Biochemist: A tryptophan sits in a loop beside the strands that form this binding site. The target is a DUF2147 domain-containing protein from Eubacterium sp., and we start from a three-helix minibinder.

Target: MKKLLMGVLVMACVIFMGSKDASAWTTHDTLEIEAGESLTTRTRIGTNYKISVECTGGNIFGGAYAKTTDRQLKGTFLKNGQKDVIWFDEYTFQGNAKADPDDGAYAKACGQSWIRKYRDVGELNFYSR

Starting binder: MSMEEKLDEFMRLVAEVFAAKEASGGKPASEAVPDETLRRAFELLEELREHYGSEELQRLLRERA

Modelled complex:
């Protein structure tokens, strides 16, 4: 049993590692947004990033920022029923390129609507690698 | 620029972003408008929320909608 279990564990590890995409995301952070909230992810140091923002009620604002400057790298505005997916990378920092390789990105999302009968509801998913 | 002028500019930029997204067939805002447009709109949003708070800002935006 120990030999069989160890063999299966090693094979599973090899299969898992061999099937892992080189572009696989290593981090994933989620913000659940309600009306009037402004929420921020932790900072992630990486070379590639994705934010996925979805609005299911009202208006959701989402963006990604460089940690060292707090400059917005990418952003979006959503109304009810919309979803945006935004890719960016280390060359997006400082306008065109990452000036400090140890700089990181964080994401922020905010619910702010003028639609009387709808509440802001949405989700931001932040991925890095 | 006065806070009322910033409110008006914010609403114009938001309308521009939504119109561009619609015209593009639903592309992400970052593909439909320049990054500077979005950056300016977010700067205004942050400033307006800090000055008015989210509830008062909602009322003011609703008046301009």
């Amino acid at each position: 049993m120990k030999k069989l279990l160890m063999g299966v564990l090693v094979m599973a590890c090899v299969i898992f590692m061999g099937s892992k995409d080189a572009s696989a995301w290593t981090t994933h952070d989620t913000l659940e947004i309600e009306a009037g909230e402004s929420l921020t992810t932790r900072t992630r140091i990486g070379t590639n990033y994705k934010i996925s923002v979805e609005c299911t009620g009202g208006n959701i604002f989402g963006g990604a920022y460089a940690k060292t400057t707090d400059r917005q790298l990418k952003g979006t505005f959503l109304k009810n029923g919309q979803k945006d997916v935004i890719w960016f990378d280390e060359y997006t920092f400082q306008g065109n390129a990452k000036a400090d390789p140890d700089d990181g990105a964080y994401a922020k999302a905010c619910g702010q609507s003028w639609i009387r009968k709808y509440r802001d509801v949405g989700e931001l998913n932040f991925y890095s690698r | 620029m006065s806070m009322e002028e910033k409110l008006d500019e914010f609403m114009r930029l938001v309308a521009e972003v939504f119109a561009a997204k619609e015209a593009s067939g639903g592309k992400p805002a970052s593909e439909a408008v320049p990054d500077e447009t979005l950056r300016r709109a977010f700067e205004l949003l942050e400033e307006l929320r800090e000055h008015y708070g989210s509830e008062e800002l909602q009322r003011l935006l609703r008046e301009r909608a």

Structural biologist: That tryptophan is W114, and the target's neighbouring strands add F61 and F77, with polar residues around them. All the structures and binding outcomes here are computed estimates, with no measurement behind them.

Biochemist: The first candidate is L61M, in helix 3, where the leucine rests on target W114. What happens?

Structural biologist: Predicted binding is essentially unchanged, so the starting design remains the parent, our best so far. Methionine keeps W114 and reaches target Q112, suggesting that either hydrophobic side chain fits.

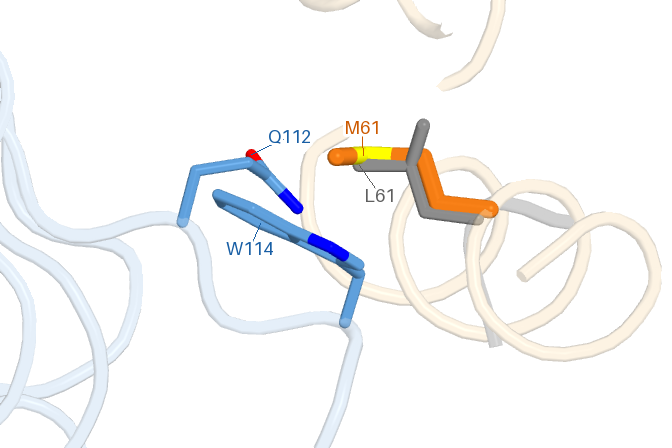
L61M beside target Q112 and W114, with the old side chain gray, the new one orange and target residues blue. Here and below, any dashes link polar atoms that lie close in one sampled model; the text counts only contacts that most of the models share.

Biochemist: What about A29G+L45R? The loop alanine touches target T76, and L45 in helix 2 lies against target F61 and Q112.

Structural biologist: The pair ranks far lower. Glycine makes a backbone hydrogen bond with target F77, while arginine bonds to Q112 and the G111 backbone but leaves F61. Trading hydrophobic cover for a charge may be costly, though a looser loop could also contribute.

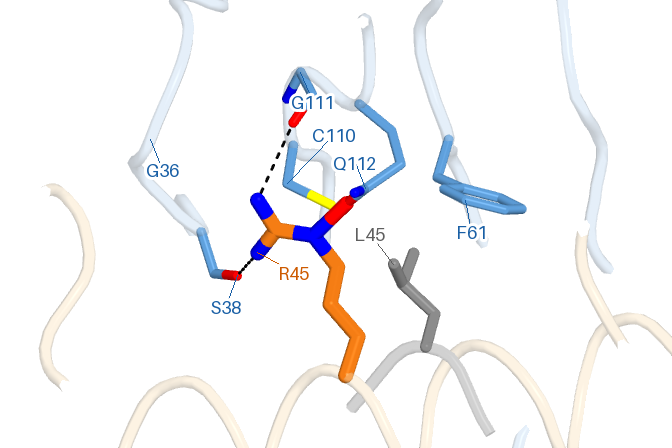
L45R with target F61, C110, G111 and Q112.

Biochemist: R49S shortens a helix 2 arginine that packs on target C110 and hydrogen-bonds to Q112 and the G36 backbone.

Structural biologist: The modelled interaction gets much weaker. Serine only grazes Q112, and binder S54 loses its bond to that residue too. Serine is probably too short to bridge these parts of the target.

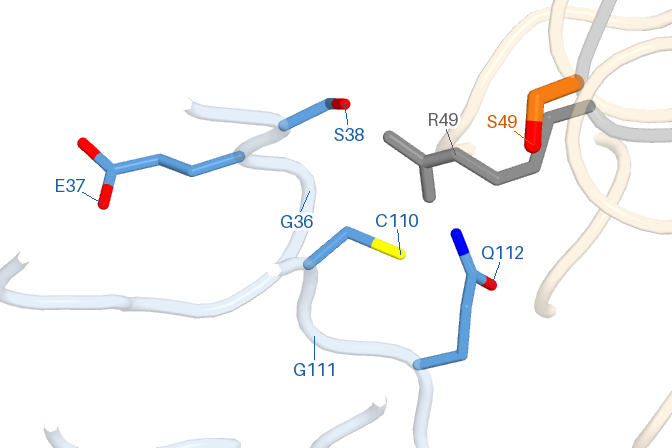
R49S with target G36, C110 and Q112.

Biochemist: And F42M+L61M? F42 in helix 2 covers target F61, G62, Q72 and G75 through F77, while L61 touches W114.

Structural biologist: This candidate is predicted to bind more tightly and becomes the parent. M42 only brushes target F61, Y65, Q72 and C110, M61 contacts Q112 and W114, and binder V14 gains target F61. Since L61M alone is neutral, F42M probably matters, at least in this pairing. A flexible chain may let the helices settle better than a rigid ring does.

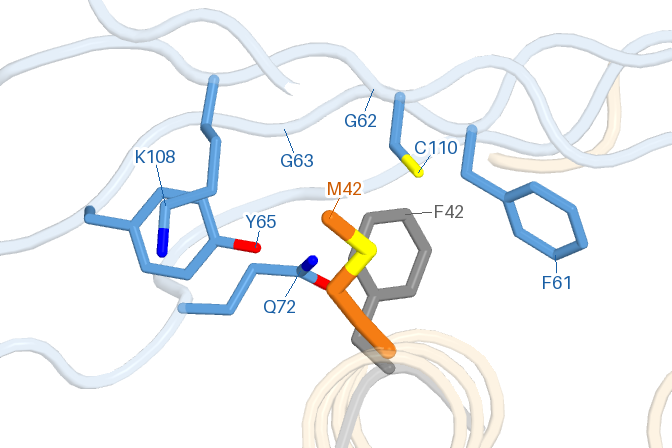
F42M with target F61, G62, Y65, Q72 and C110.

Biochemist: F18R puts arginine in helix 1, replacing a ring that lies on target F77, L78 and K79.

Structural biologist: The predicted effect is strongly negative, and no reliable bound arrangement emerges. I infer that this patch needs nonpolar cover, and that a positive charge is unwelcome near K79.

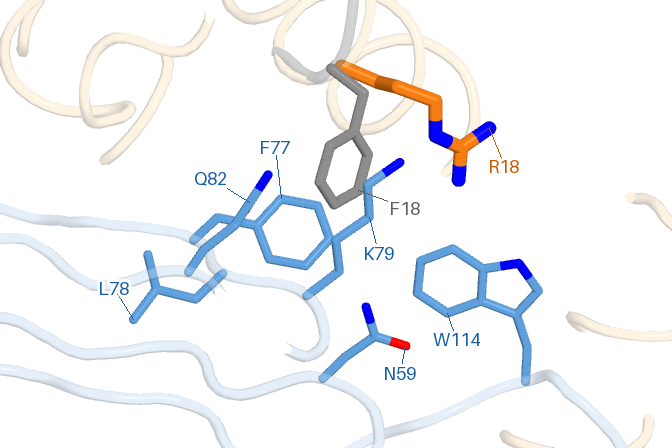
F18R overlaid on the parent's pose, with target F77, L78 and K79.

Biochemist: How does L38I+S54A fare? L38 in helix 2 contacts target G75 and F77, and S54 in helix 3 bonds to Q112 through its backbone.

Structural biologist: It ranks lower than the parent. Both positions keep those contacts, so the contacts don't explain the drop. Isoleucine's branching or the missing serine hydroxyl could affect the helices themselves.

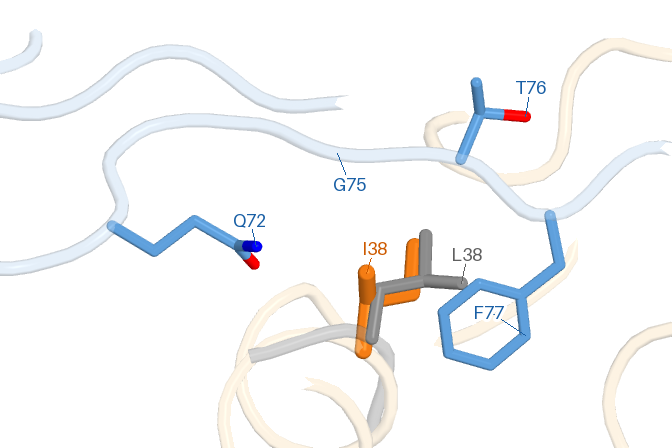
L38I with target G75 and F77.

Biochemist: R39 in helix 2 packs on target R71 and Q72, despite sharing R71's charge. It bonds to Q72 through its own backbone and also to Q72's backbone. What does R39A do?

Structural biologist: It is predicted to be very damaging. Alanine keeps its own backbone bond and some Q72 packing, but loses R71 and the bond to Q72's backbone. Arginine's reach and hydrogen bonding apparently outweigh any repulsion.

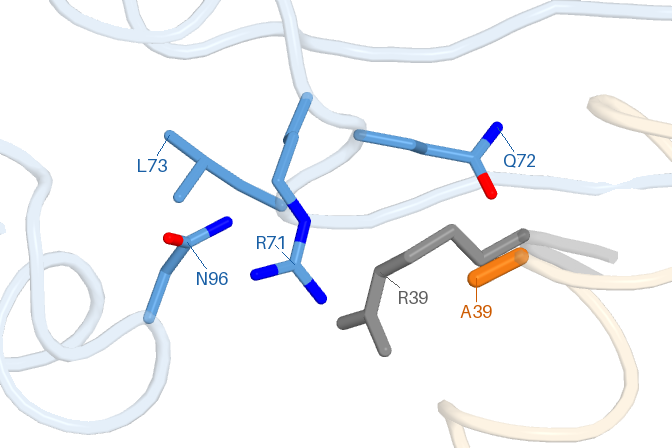
R39A with target R71 and Q72.

Biochemist: V14A trims a helix 1 valine that touches target F61, F77 and W114.

Structural biologist: The modelled interaction gets stronger, and this is the new parent. Alanine scarcely touches F77 and W114, but binder F10 now packs on both, and binder A29 reaches F77. A smaller residue seems to make room for its neighbours to engage the rings.

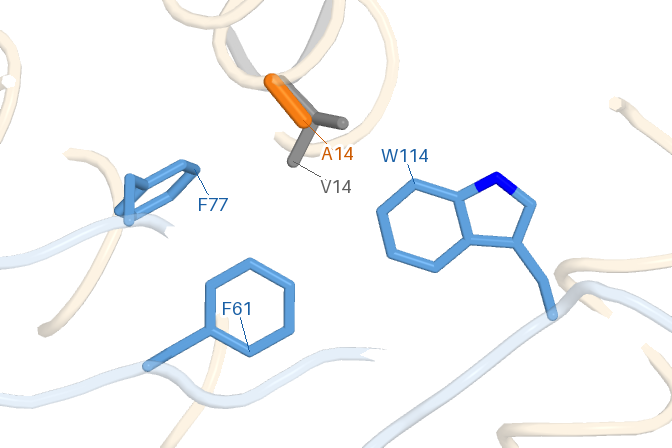
V14A with target F61, F77 and W114.

Biochemist: Then A65V, at the binder's C-terminus, where the alanine leans on target W114?

Structural biologist: It is predicted to bind far more weakly. Valine still touches W114, but binder A29 and L38 lose target F77, and M42 loses G62. Extra bulk at this end may shift the whole binder.

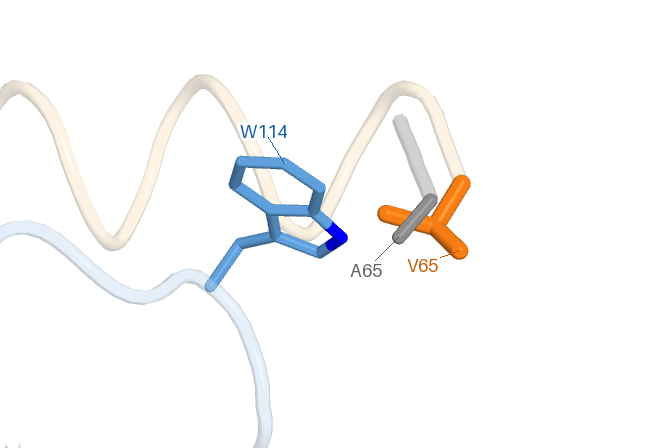
A65V beside target W114.

Biochemist: A14R+M61S changes the alanine lying just off target F77 and W114, and the methionine against Q112 and W114.

Structural biologist: That ranks much lower. Arginine hydrogen-bonds to target N59 and Q112, but serine hardly touches Q112 and leaves W114. Binder K21 also loses its bonds to target F77 and Q82. Crowding at 14 and lost packing at 61 are both plausible causes.

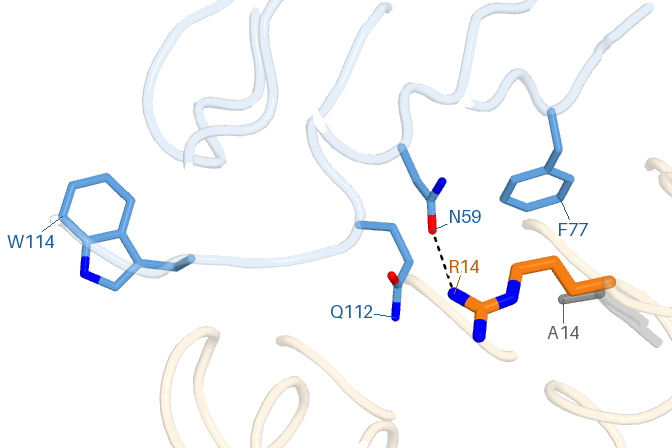
A14R with target N59, F77, Q112 and W114.

Biochemist: Consider F10Y+M42G. In this parent, F10 in helix 1 contacts target F61, F77 and W114, and M42 sits on F61 and G62.

Structural biologist: The predicted effect is sharply negative, with no dependable pose. Tyrosine could push a hydroxyl into a nonpolar cluster, while glycine removes packing and tends to destabilize helices. I can't separate the two.

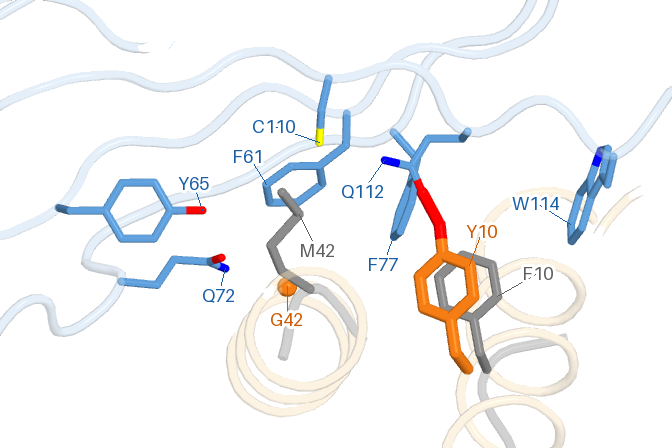
F10Y+M42G with target F61, F77 and W114.

Biochemist: What of K21A+P28N? K21 in helix 1 forms a salt bridge with target D84 and bonds to Q82 and the F77 backbone. The loop's P28 rests on D84.

Structural biologist: Predicted binding is far weaker, and the binder's placement becomes uncertain. Alanine cannot make lysine's polar links, and asparagine lacks proline's rigidity, so either could undo this edge of the interface.

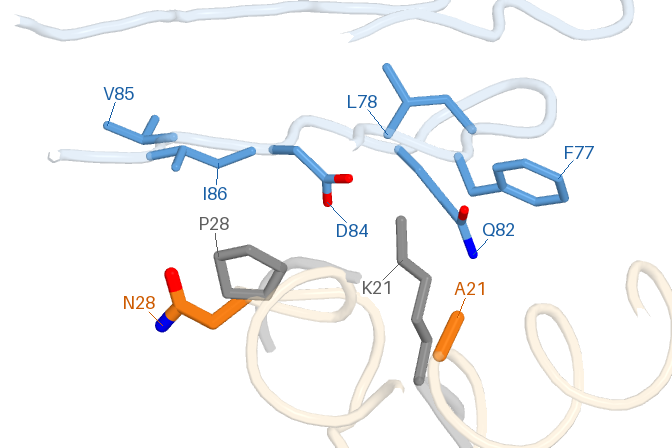
K21A+P28N overlaid on the parent's pose, with target F77, Q82 and D84.

Biochemist: A14D places an acid where alanine lightly meets target F77 and W114.

Structural biologist: It is predicted to be severely damaging, and no convincing complex forms in the model. Burying a carboxylate among aromatic rings is probably expensive. Taken with valine and arginine, this suggests position 14 should be small and uncharged.

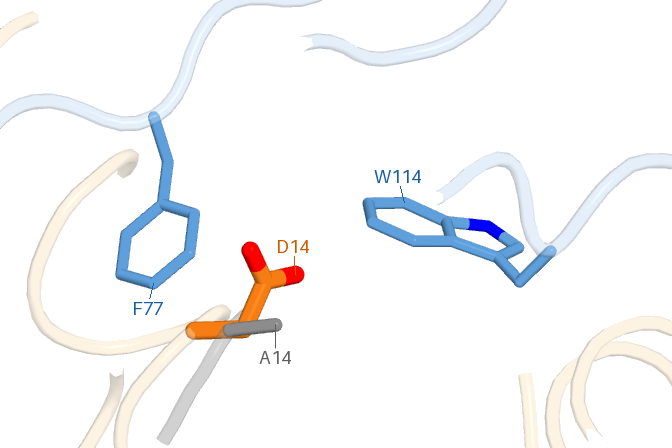
A14D with target F77 and W114.

Biochemist: R39H+M42I alters the arginine on target R71 and Q72, along with the methionine on F61 and G62.

Structural biologist: The modelled interaction gets far weaker. Histidine retains the contacts alanine had, again without R71 or the bond to Q72's backbone. Isoleucine packs on target F61, Q72 and G75, while binder V17 and K21 lose their links to F77. The missing arginine may be enough to explain it, so isoleucine's share is unclear.

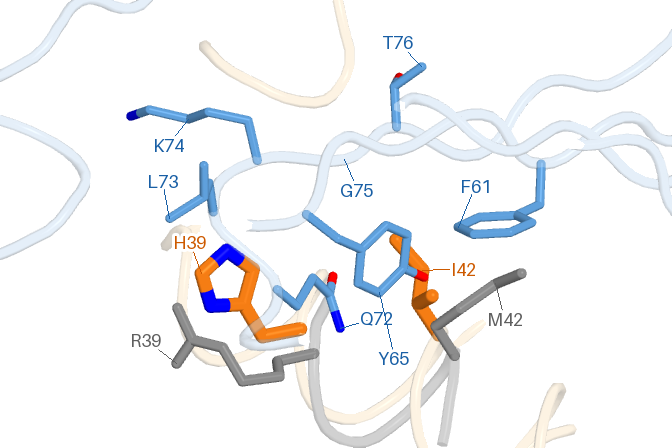
R39H+M42I with target F61, Q72 and G75.

Biochemist: R49K keeps the charge. Here the arginine packs on target C110 and bonds to Q112 and the backbones of G36 and G111.

Structural biologist: It ranks far lower, without a trustworthy pose. Since serine also fares poorly, the site probably needs arginine's long reach and broad guanidinium group, which can donate hydrogen bonds in several directions.

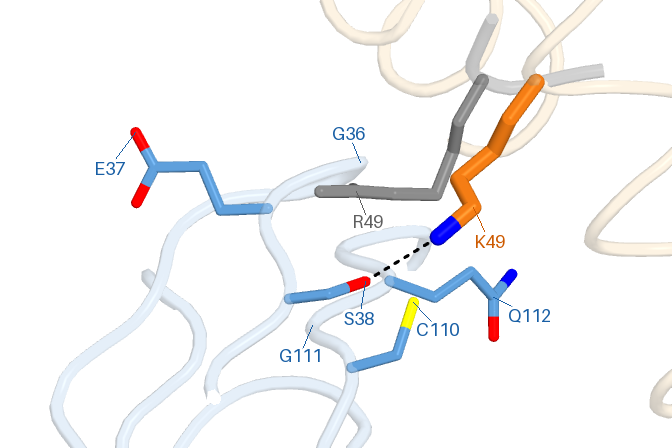
R49K with target G36, C110, G111 and Q112.

Biochemist: And S30D, in the loop, where the serine touches target I86?

Structural biologist: The candidate is predicted to bind much more weakly. Aspartate keeps I86 and adds a salt bridge to target K74, but binder K21 loses its bonds to F77 and Q82, and A29 leaves F77. The new pairing may pull the loop away from more useful contacts.

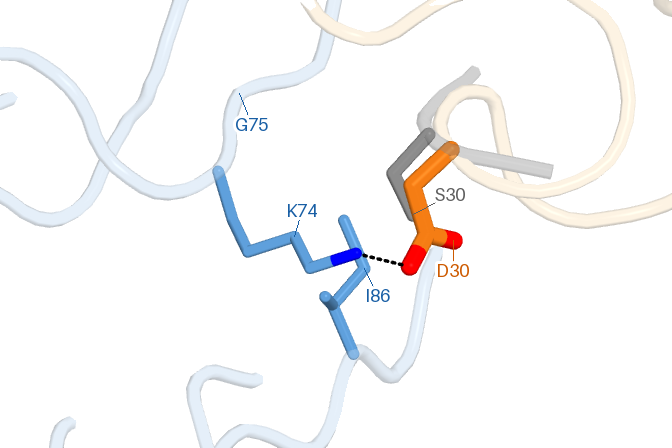
S30D with target K74 and I86.

Biochemist: P28H replaces the loop proline against target D84.

Structural biologist: The predicted effect is heavily negative, and the pose is too uncertain to read. With K21 retained, this mutation shows that position 28 is sensitive by itself, perhaps because proline holds the loop's shape.

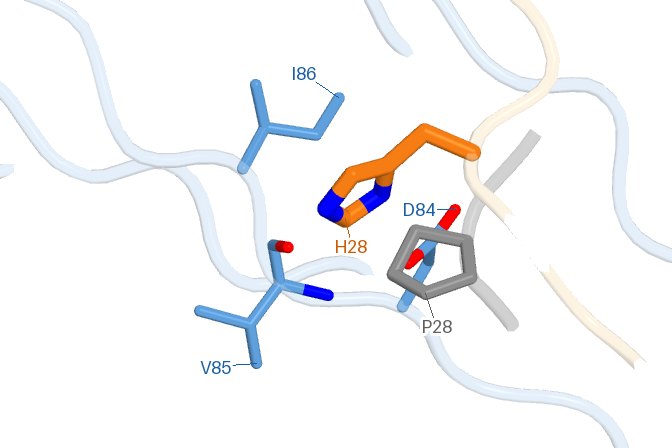
P28H with target D84, V85 and I86.

Biochemist: What about M11S+R39Q? M11 in helix 1 lies on target W114, and R39 engages R71 and Q72.

Structural biologist: That pair ranks much lower and yields no credible bound structure. Serine would offer W114 little cover, and glutamine is shorter than arginine. The result fits the other replacements at 39, but both mutations could contribute.

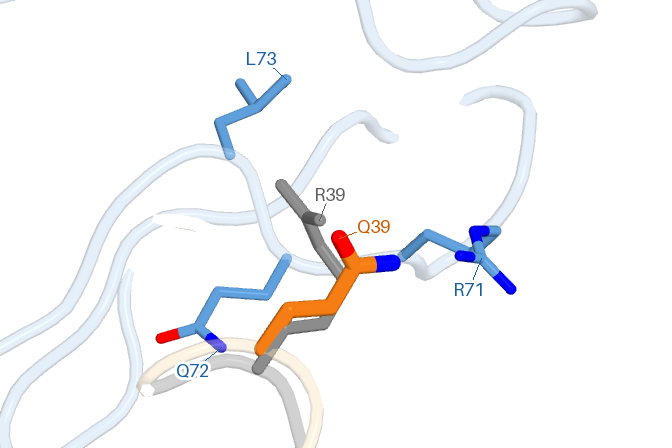
R39Q with target R71, Q72 and L73.

Biochemist: Which design comes out best overall?

Structural biologist: The one carrying V14A+F42M+L61M. It ranks far higher than the start, and its interface is predicted with confidence.

Final binder: MSMEEKLDEFMRLAAEVFAAKEASGGKPASEAVPDETLRRAMELLEELREHYGSEELQRLMRERA

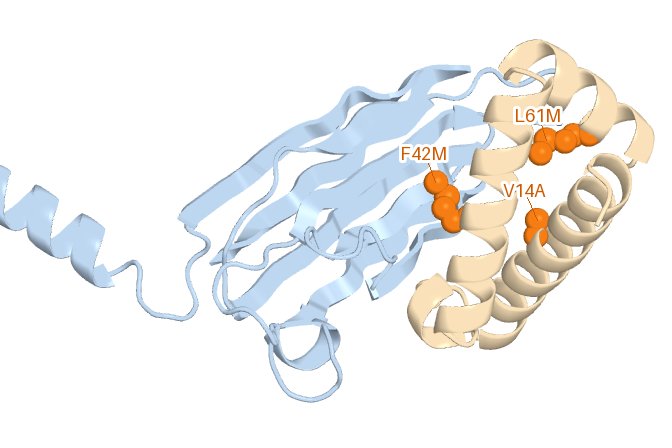
The final complex, with the target pale blue, the binder pale orange and side chains that differ from the start as orange spheres.

Biochemist: So what does this target want from a binder?

Structural biologist: The predictions favor nonpolar cover for target F61, F77 and W114, without crowding. In the best design, binder F10, M11, V17, F18, L38, L45 and M61 supply much of it. Alanine is preferred at 14 and 65, and methionine at 42, at least alongside M61.

Around that centre, the predictions favor arginine at binder 39 for target R71 and Q72, and arginine at 49 for Q112 and the G36 and G111 backbones. Keep P28 and S30 in the loop, and probably K21 for target F77, Q82 and D84. Avoid charges against the aromatic patch, extra bulk at 14 or 65, and substitutes for either arginine, even lysine at 49. Be wary of a new salt bridge or hydrogen bond that comes at the expense of existing contacts.